Interviewer: The target is a bacterial cupin domain-containing protein.

Target sequence: MILGTPDTIPGEQDSESHGGKGEYFVRTLLDKVPGSAFKYVRDLTLYPGSSIGEHLHSGDEEIYFIISGTGVMVVDGEECVVGPGSAILTQSGSRHGLRNEGAEDLRIFVACAKIAS

Starting minibinder: GKKKKKKKLYKKQLRIVRKSIKRARKKGKKKKTFVFPDGTTLDVLFEDDKDKKKKKKKGKRKIKYKIRAPPESAELKRPIDELAASQ

Here is the predicted structure of the unmutated complex.
Amino acid sequence: MILGTPDTIPGEQDSESHGGKGEYFVRTLLDKVPGSAFKYVRDLTLYPGSSIGEHLHSGDEEIYFIISGTGVMVVDGEECVVGPGSAILTQSGSRHGLRNEGAEDLRIFVACAKIAS
Amino acid sequence: GKKKKKKKLYKKQLRIVRKSIKRARKKGKKKKTFVFPDGTTLDVLFEDDKDKKKKKKKGKRKIKYKIRAPPESAELKRPIDELAASQ
Repeated sequence: MILGTPDTIPGEQDSESHGGKGEYFVRTLLDKVPGSAFKYVRDLTLYPGSSIGEHLHSGDEEIYFIISGTGVMVVDGEECVVGPGSAILTQSGSRHGLRNEGAEDLRIFVACAKIAS
Repeated sequence: GKKKKKKKLYKKQLRIVRKSIKRARKKGKKKKTFVFPDGTTLDVLFEDDKDKKKKKKKGKRKIKYKIRAPPESAELKRPIDELAASQ
């Protein structure tokens, strides 16, 4: 069993994710586990007014799952309002970003996986 | 036993923090904040390369640490105290 929990993994406050706005808090619960297809698994909170800037995924793909809050997801220029229980897959070759334009924290689960050839 | 588990945990947390500090420095970040599971907070300030002080005597960019302990953990030796002492 390979386990990452809030009781063992420090969180990080940072800013301007992928050139976005504002601040966020992230806990990378799993990171570059040897032999795993998963590059990382994160619990991330975007504060009100903050964003993850649009960026390209290449050689990997990424899921955002909305735990709480509401966001505007952008994938290849297409916008969609997403809320709790939403899952968004960004495949390799696509660009994506996420904005928190609301008044509450936007908390997401993030999983990024290498693309098997 | 139990002491080896705690030592292994501290080592893991320090490894995570050190890797993140290294990445943040390479990205040119001015600061980074860590929140440990016990509530201890570490603020990391990077001396930036943007500088009116091109001729810093040592030329080494220094990392400055500010530790904010949670109320109840003042007497516990925390992984963050080991990191700060190693700098």

Designer: Every structure and outcome here comes from computation, not measurement.

Interviewer: The first round replaces binder V17 with tryptophan. Would you keep V17W or drop it?

Designer: Drop it; predicted binding suffers badly. V17, in the first helix, rests against target P10. With tryptophan, no reliable pose emerges, perhaps because its double ring is too bulky there.

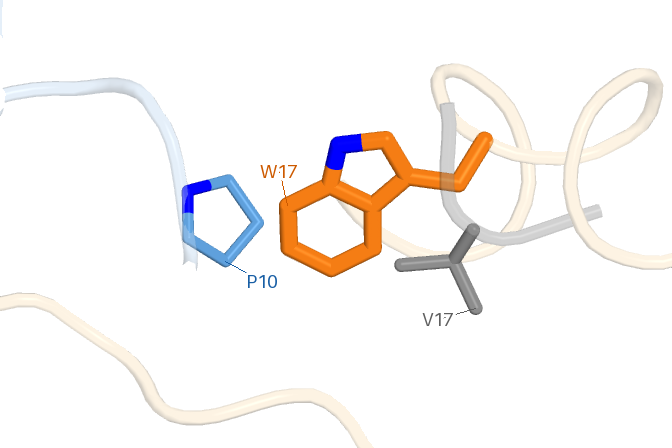
V17W beside target P10, with the old side chain gray, the new one orange and target residues blue. Here and below, any dashes link polar atoms that lie close in one sampled model; some don't hold up in repeat predictions, and the text doesn't count them.

Interviewer: Do Q13L and F34Y together push affinity up or down?

Designer: Neither direction, the prediction suggests. Binder Q13, in the first helix, loses its hydrogen bond to target T8's backbone and its contact with P10. Y34, on the first strand, lies against target E12 as phenylalanine did. The pose shifts, and binder L9 and P37 lose contact with target T8 and I9 respectively, yet the starting design simply stays the running best without a clear difference.

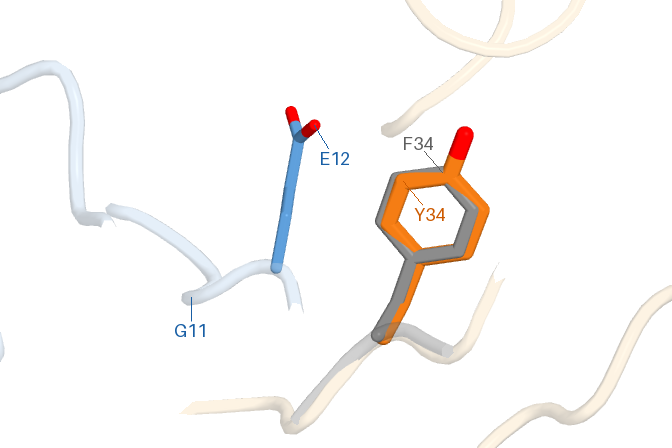
F34Y with target G11 and E12.

Interviewer: Sort V35F with D49T into a bin: stronger binder, weaker binder or no change.

Designer: Stronger, as modelled, making this the running best. Strand position 35 keeps its backbone hydrogen bond to target G11 and its contact with F25, while the ring adds contacts with target G11 and Q13. Binder T33 stops packing against that glutamine. Loop position 49 has no steady target contact either way, so the ring is the likelier cause, though it isn't tested alone.

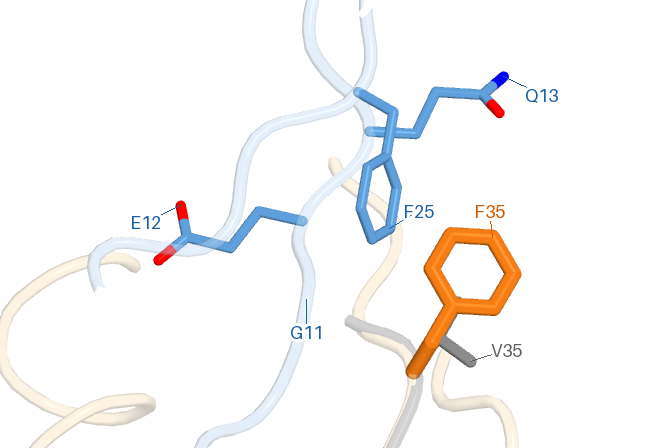
V35F among target G11, E12, Q13 and F25.

Interviewer: Keep or drop K32S with F35V?

Designer: Drop them; computed binding suffers. Binder K32, on the first strand, forms salt bridges with target E12 and D14, whereas serine only grazes E12 and Q13. Valine gives up the ring's extra contacts, and binder S20 and K29 lose hydrogen bonds to target E12 and S15. Either replacement could be responsible.

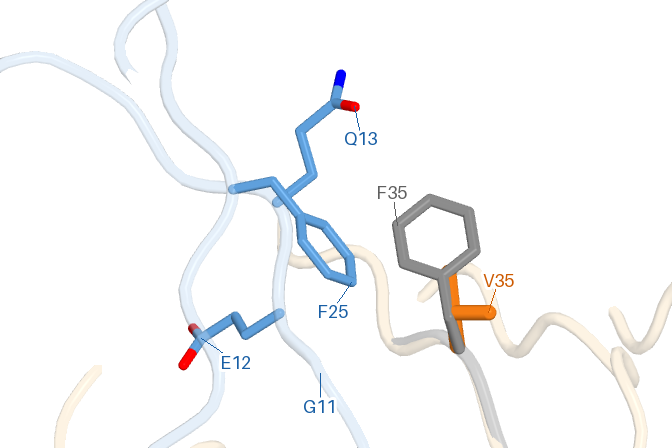
F35V among target G11, E12, Q13 and F25.

Interviewer: Which way do I16L and V17M move affinity?

Designer: Far down, in the prediction. Both original helix residues touch target P10, and the variant has no dependable pose. The replacements are still hydrophobic, so shape may matter here.

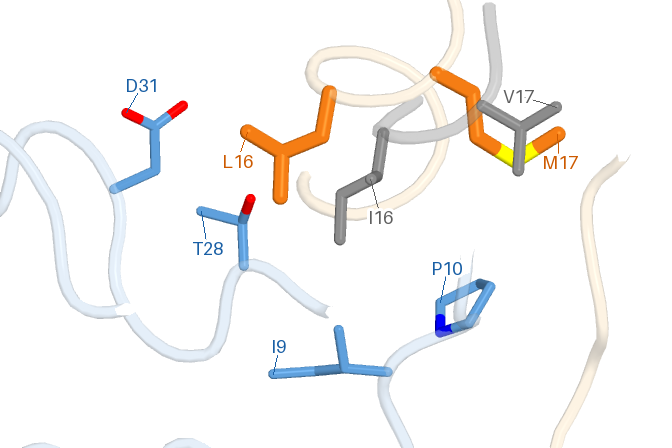
I16L and V17M near target I9, P10, T28 and D31.

Interviewer: Which bin for Q13E with F35H?

Designer: A much weaker predicted binder, with no convincing placement on the target. Glutamate cannot donate glutamine's hydrogen bond to target T8's backbone, and histidine is a more polar neighbor for target F25. Both are plausible costs.

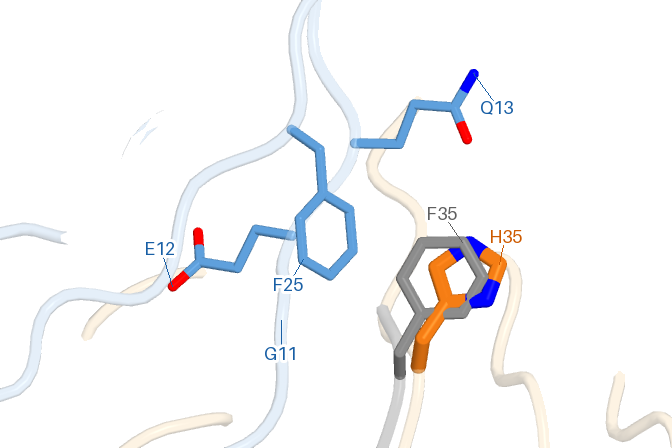
F35H with target G11, E12, Q13 and F25.

Interviewer: Would you keep Y65A?

Designer: Either way; modelled binding hardly shifts. Neither residue at this third-strand position steadily touches the target. Binder P37 loses contact with target P6, and the running best retains tyrosine.

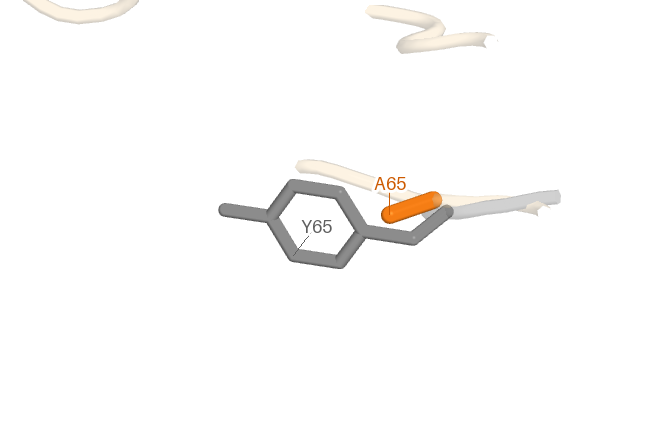
Y65A, with no target residue close enough to draw.

Interviewer: Up or down for T33K with P37K?

Designer: Down, by the prediction. Position 33 keeps its backbone hydrogen bond to target Q13. But P37, in the loop after that strand, nestles against the target from P6 through P10, while lysine reaches only D7, forming a salt bridge. Binder Q13 and V17 lose their contacts too. That bridge, and another from binder K31 to target E23, apparently fail to compensate.

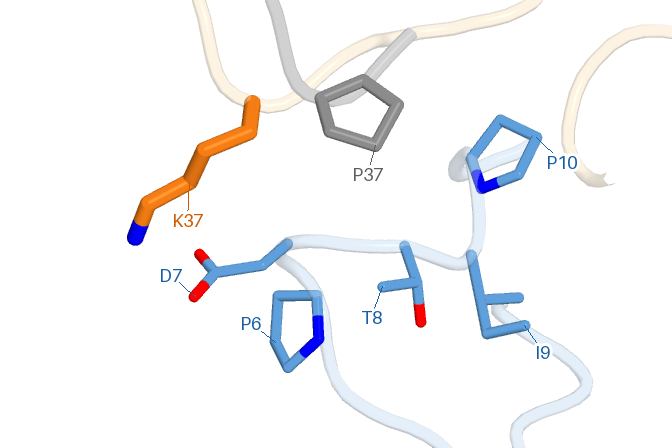
P37K along target P6 through P10.

Interviewer: Stronger, weaker or no change for K32H?

Designer: No real change is predicted, so lysine stays. Histidine gives up the salt bridges but hydrogen-bonds to target E12 and touches D14. Binder K12 and I16 gain contact with target I9, and binder K19 pairs with target D31, while V17 and P37 lose contacts. These shifts may balance out.

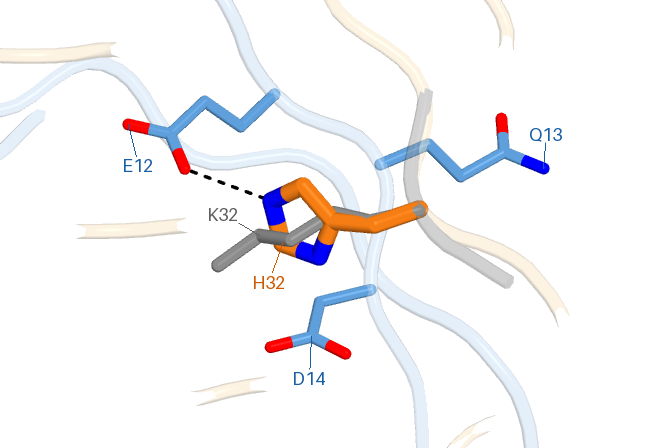
K32H beside target E12, Q13 and D14.

Interviewer: Is F34L one to keep or drop?

Designer: Drop it; expected binding weakens. Leucine still lies against target E12, so the contacts don't explain the loss.

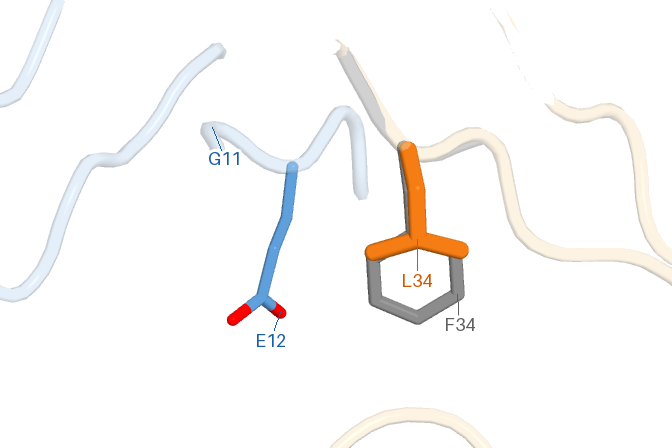
F34L with target G11 and E12.

Interviewer: How do Q13M and K29E affect affinity?

Designer: They send predicted affinity sharply down. Methionine touches target T8 and P10 without the hydrogen bond. Binder K29, in a loop, had a salt bridge to target D14 and a hydrogen bond to S15's backbone; glutamate instead puts negative charge beside D14. Binder V17 and P37 also shed contacts. Repulsion is a reasonable suspect, though not isolated.

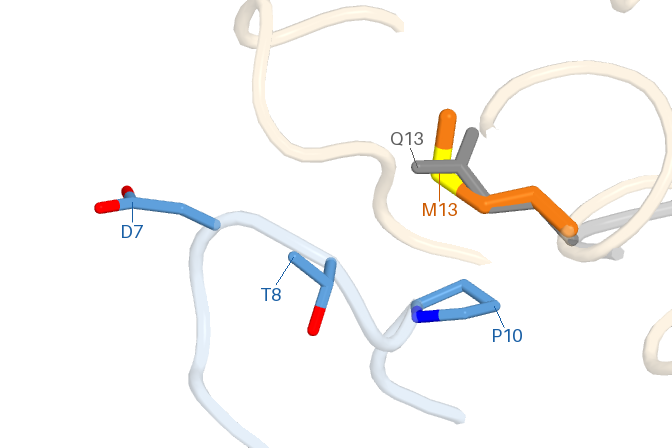
Q13M near target D7, T8 and P10.

Interviewer: Where would you sort K32L with F36H?

Designer: Among the weaker binders, as computed. Leucine touches target E12 and D14 but cannot pair with their charges. Binder F36, on the first strand, sits against target P10; histidine scarcely reaches it, and binder V17 loses it as well. Both polar pairing and hydrophobic cover diminish.

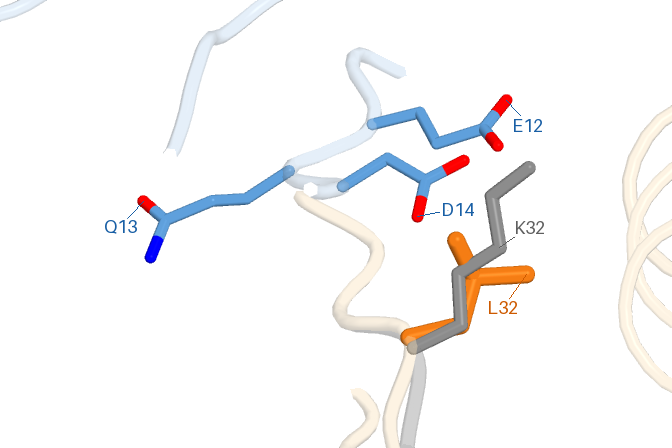
K32L beside target E12, Q13 and D14.

Interviewer: Keep or drop P79M?

Designer: Keep it; predicted binding improves, and this becomes the running best. Position 79, in the second helix, has no steady target contact before or after, and binder P37 even loses target P10. Removing proline might steady the helix, but the contacts offer no explanation.

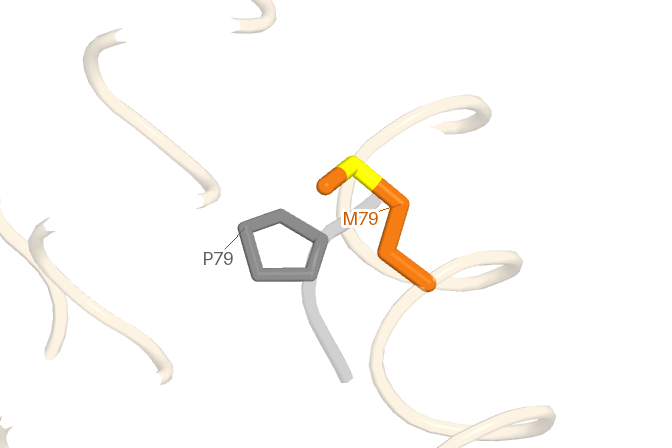
P79M, with the old binder laid onto the new pose and no target residue close enough to draw.

Interviewer: Do V17A and F35W raise or lower affinity?

Designer: They lower it in the model. Alanine falls short of target P10, although binder I16 picks up that contact. Tryptophan keeps the backbone bond to target G11 and touches F25, but loses phenylalanine's packing against target G11 and Q13. Here the larger ring covers less.

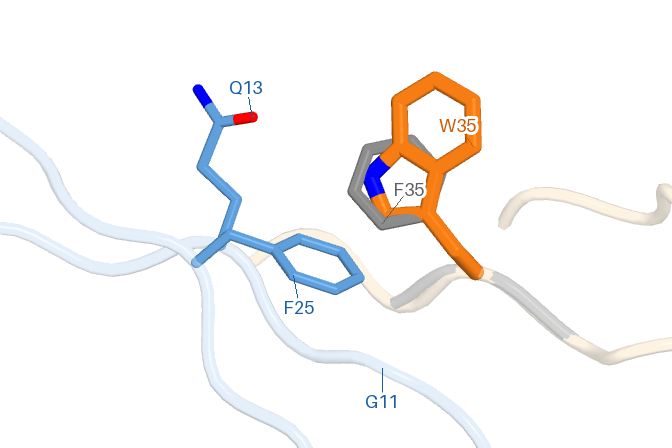
F35W with target G11, Q13 and F25.

Interviewer: Which bin takes F34H with F36K?

Designer: Far weaker, by prediction, with no trustworthy pose. The binder's phenylalanines rested on target E12 and P10. Making both polar, and one charged, probably disrupts the strand's hydrophobic face.

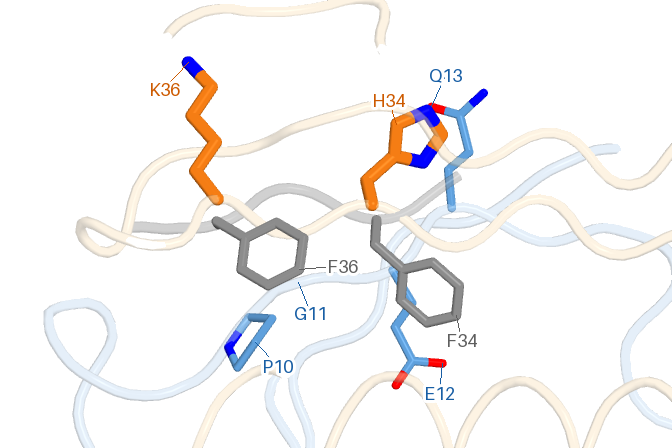
F34H and F36K laid onto the earlier design's pose, beside target P10 through Q13.

Interviewer: Would you keep or drop P37L?

Designer: Drop it; modelled binding suffers greatly. Proline touches target D7, T8 and I9, whereas leucine touches P6 and D7. Binder Q13 moves its hydrogen bond from target T8's backbone to D7's, and new packing by binder Q13 and I16 brings no rescue. Proline's compact, rigid ring may be what fits this loop.

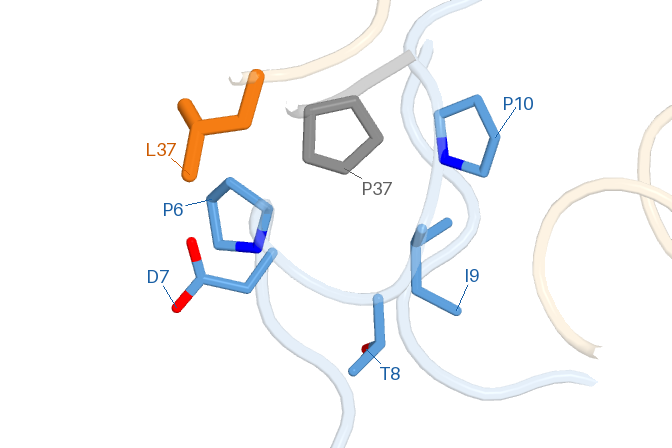
P37L along target P6 through P10.

Interviewer: Up or down with V17A and K29R?

Designer: Down, as predicted affinity goes. Alanine again loses target P10 while binder I16 gains it. Arginine preserves the salt bridge to target D14 but not the hydrogen bond to S15, and binder K32 stops packing against D14. The two effects can't be separated.

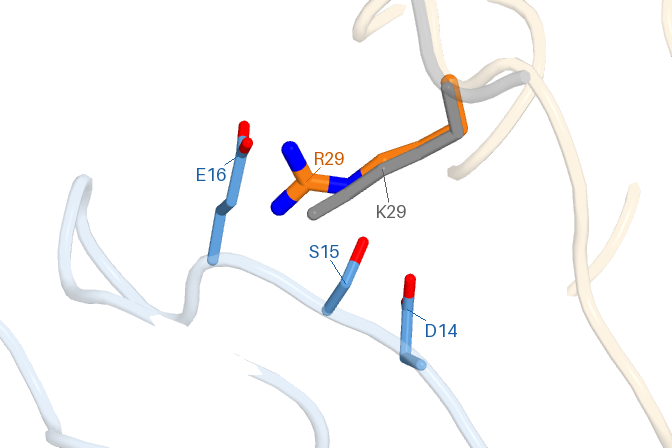
K29R near target D14, S15 and E16.

Interviewer: How would you sort F34T?

Designer: As a weaker predicted binder. Threonine only brushes target P10, G11 and E12, and binder K32 loses its packing against target E12 and D14. Given the leucine result too, an aromatic ring seems useful here.

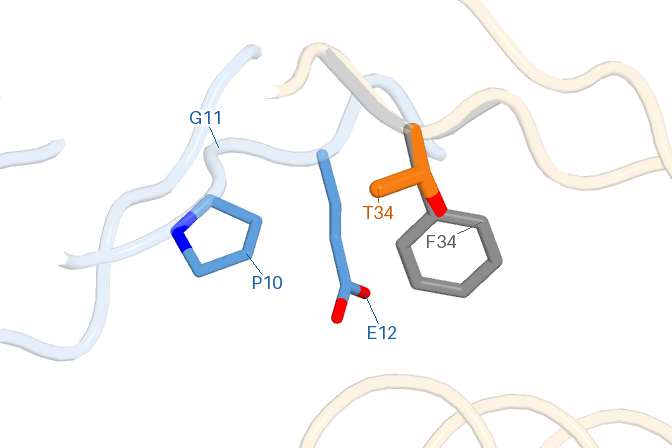
F34T with target P10, G11 and E12.

Interviewer: Keep or drop I16V with F36Y?

Designer: Drop them; computed binding declines. Binder I16 only skims target I9, P10 and E12, and valine has no steady contact. Tyrosine still touches target P10, but binder F35 loses its packing against target G11 and Q13. Either replacement might have nudged the strand.

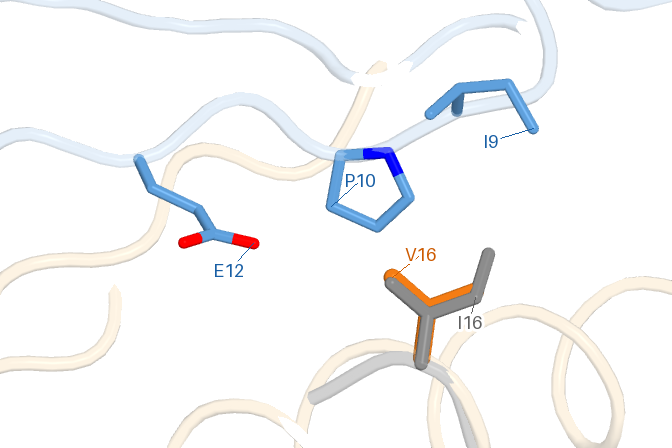
I16V near target I9, P10 and E12.

Interviewer: Which design comes out best overall?

Designer: The one carrying V35F, D49T and P79M. Its interface is modelled with confidence, and its predicted binding is far better than the starting design's.

Final sequence: GKKKKKKKLYKKQLRIVRKSIKRARKKGKKKKTFFFPDGTTLDVLFEDTKDKKKKKKKGKRKIKYKIRAPPESAELKRMIDELAASQ

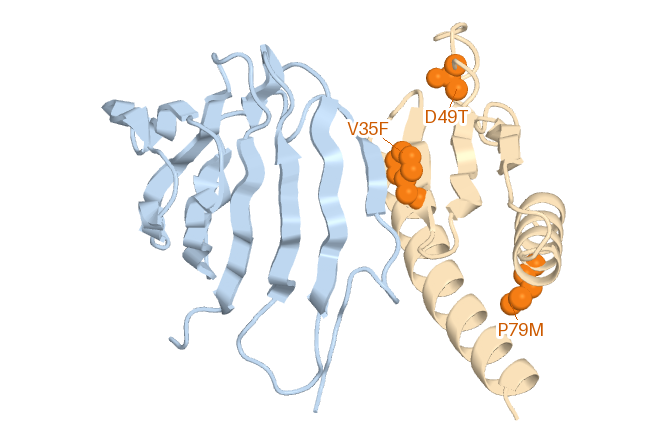
The final complex, with the target pale blue, the binder pale orange and side chains differing from the start as orange spheres.

Interviewer: What does this target want from a binder?

Designer: The predictions favor a strand that pairs with the target's own, with binder T33 and F35 making backbone hydrogen bonds to target Q13 and G11. They favor phenylalanine at binder 34, 35 and 36, against target E12, F25 and P10 respectively, though tyrosine may be tolerated at 34. Proline at 37 suits the target's loop from D7 to I9.

From the helix, binder V17 adds a compact hydrophobic contact with target P10, L9 touches T8, and Q13 and S20 hydrogen-bond to T8's backbone and E12. The target's acidic E12 and D14 are well matched by lysines at binder 29 and 32, with histidine also acceptable at 32. Away from the interface, methionine is preferred to proline at 79.

The predictions argue against tryptophan at 17, leucine or threonine at 34 and leucine at 37. Less certainly, since these came in paired replacements, they discourage alanine at 17, negative charge at 29 and polar substitutes for the strand's phenylalanines.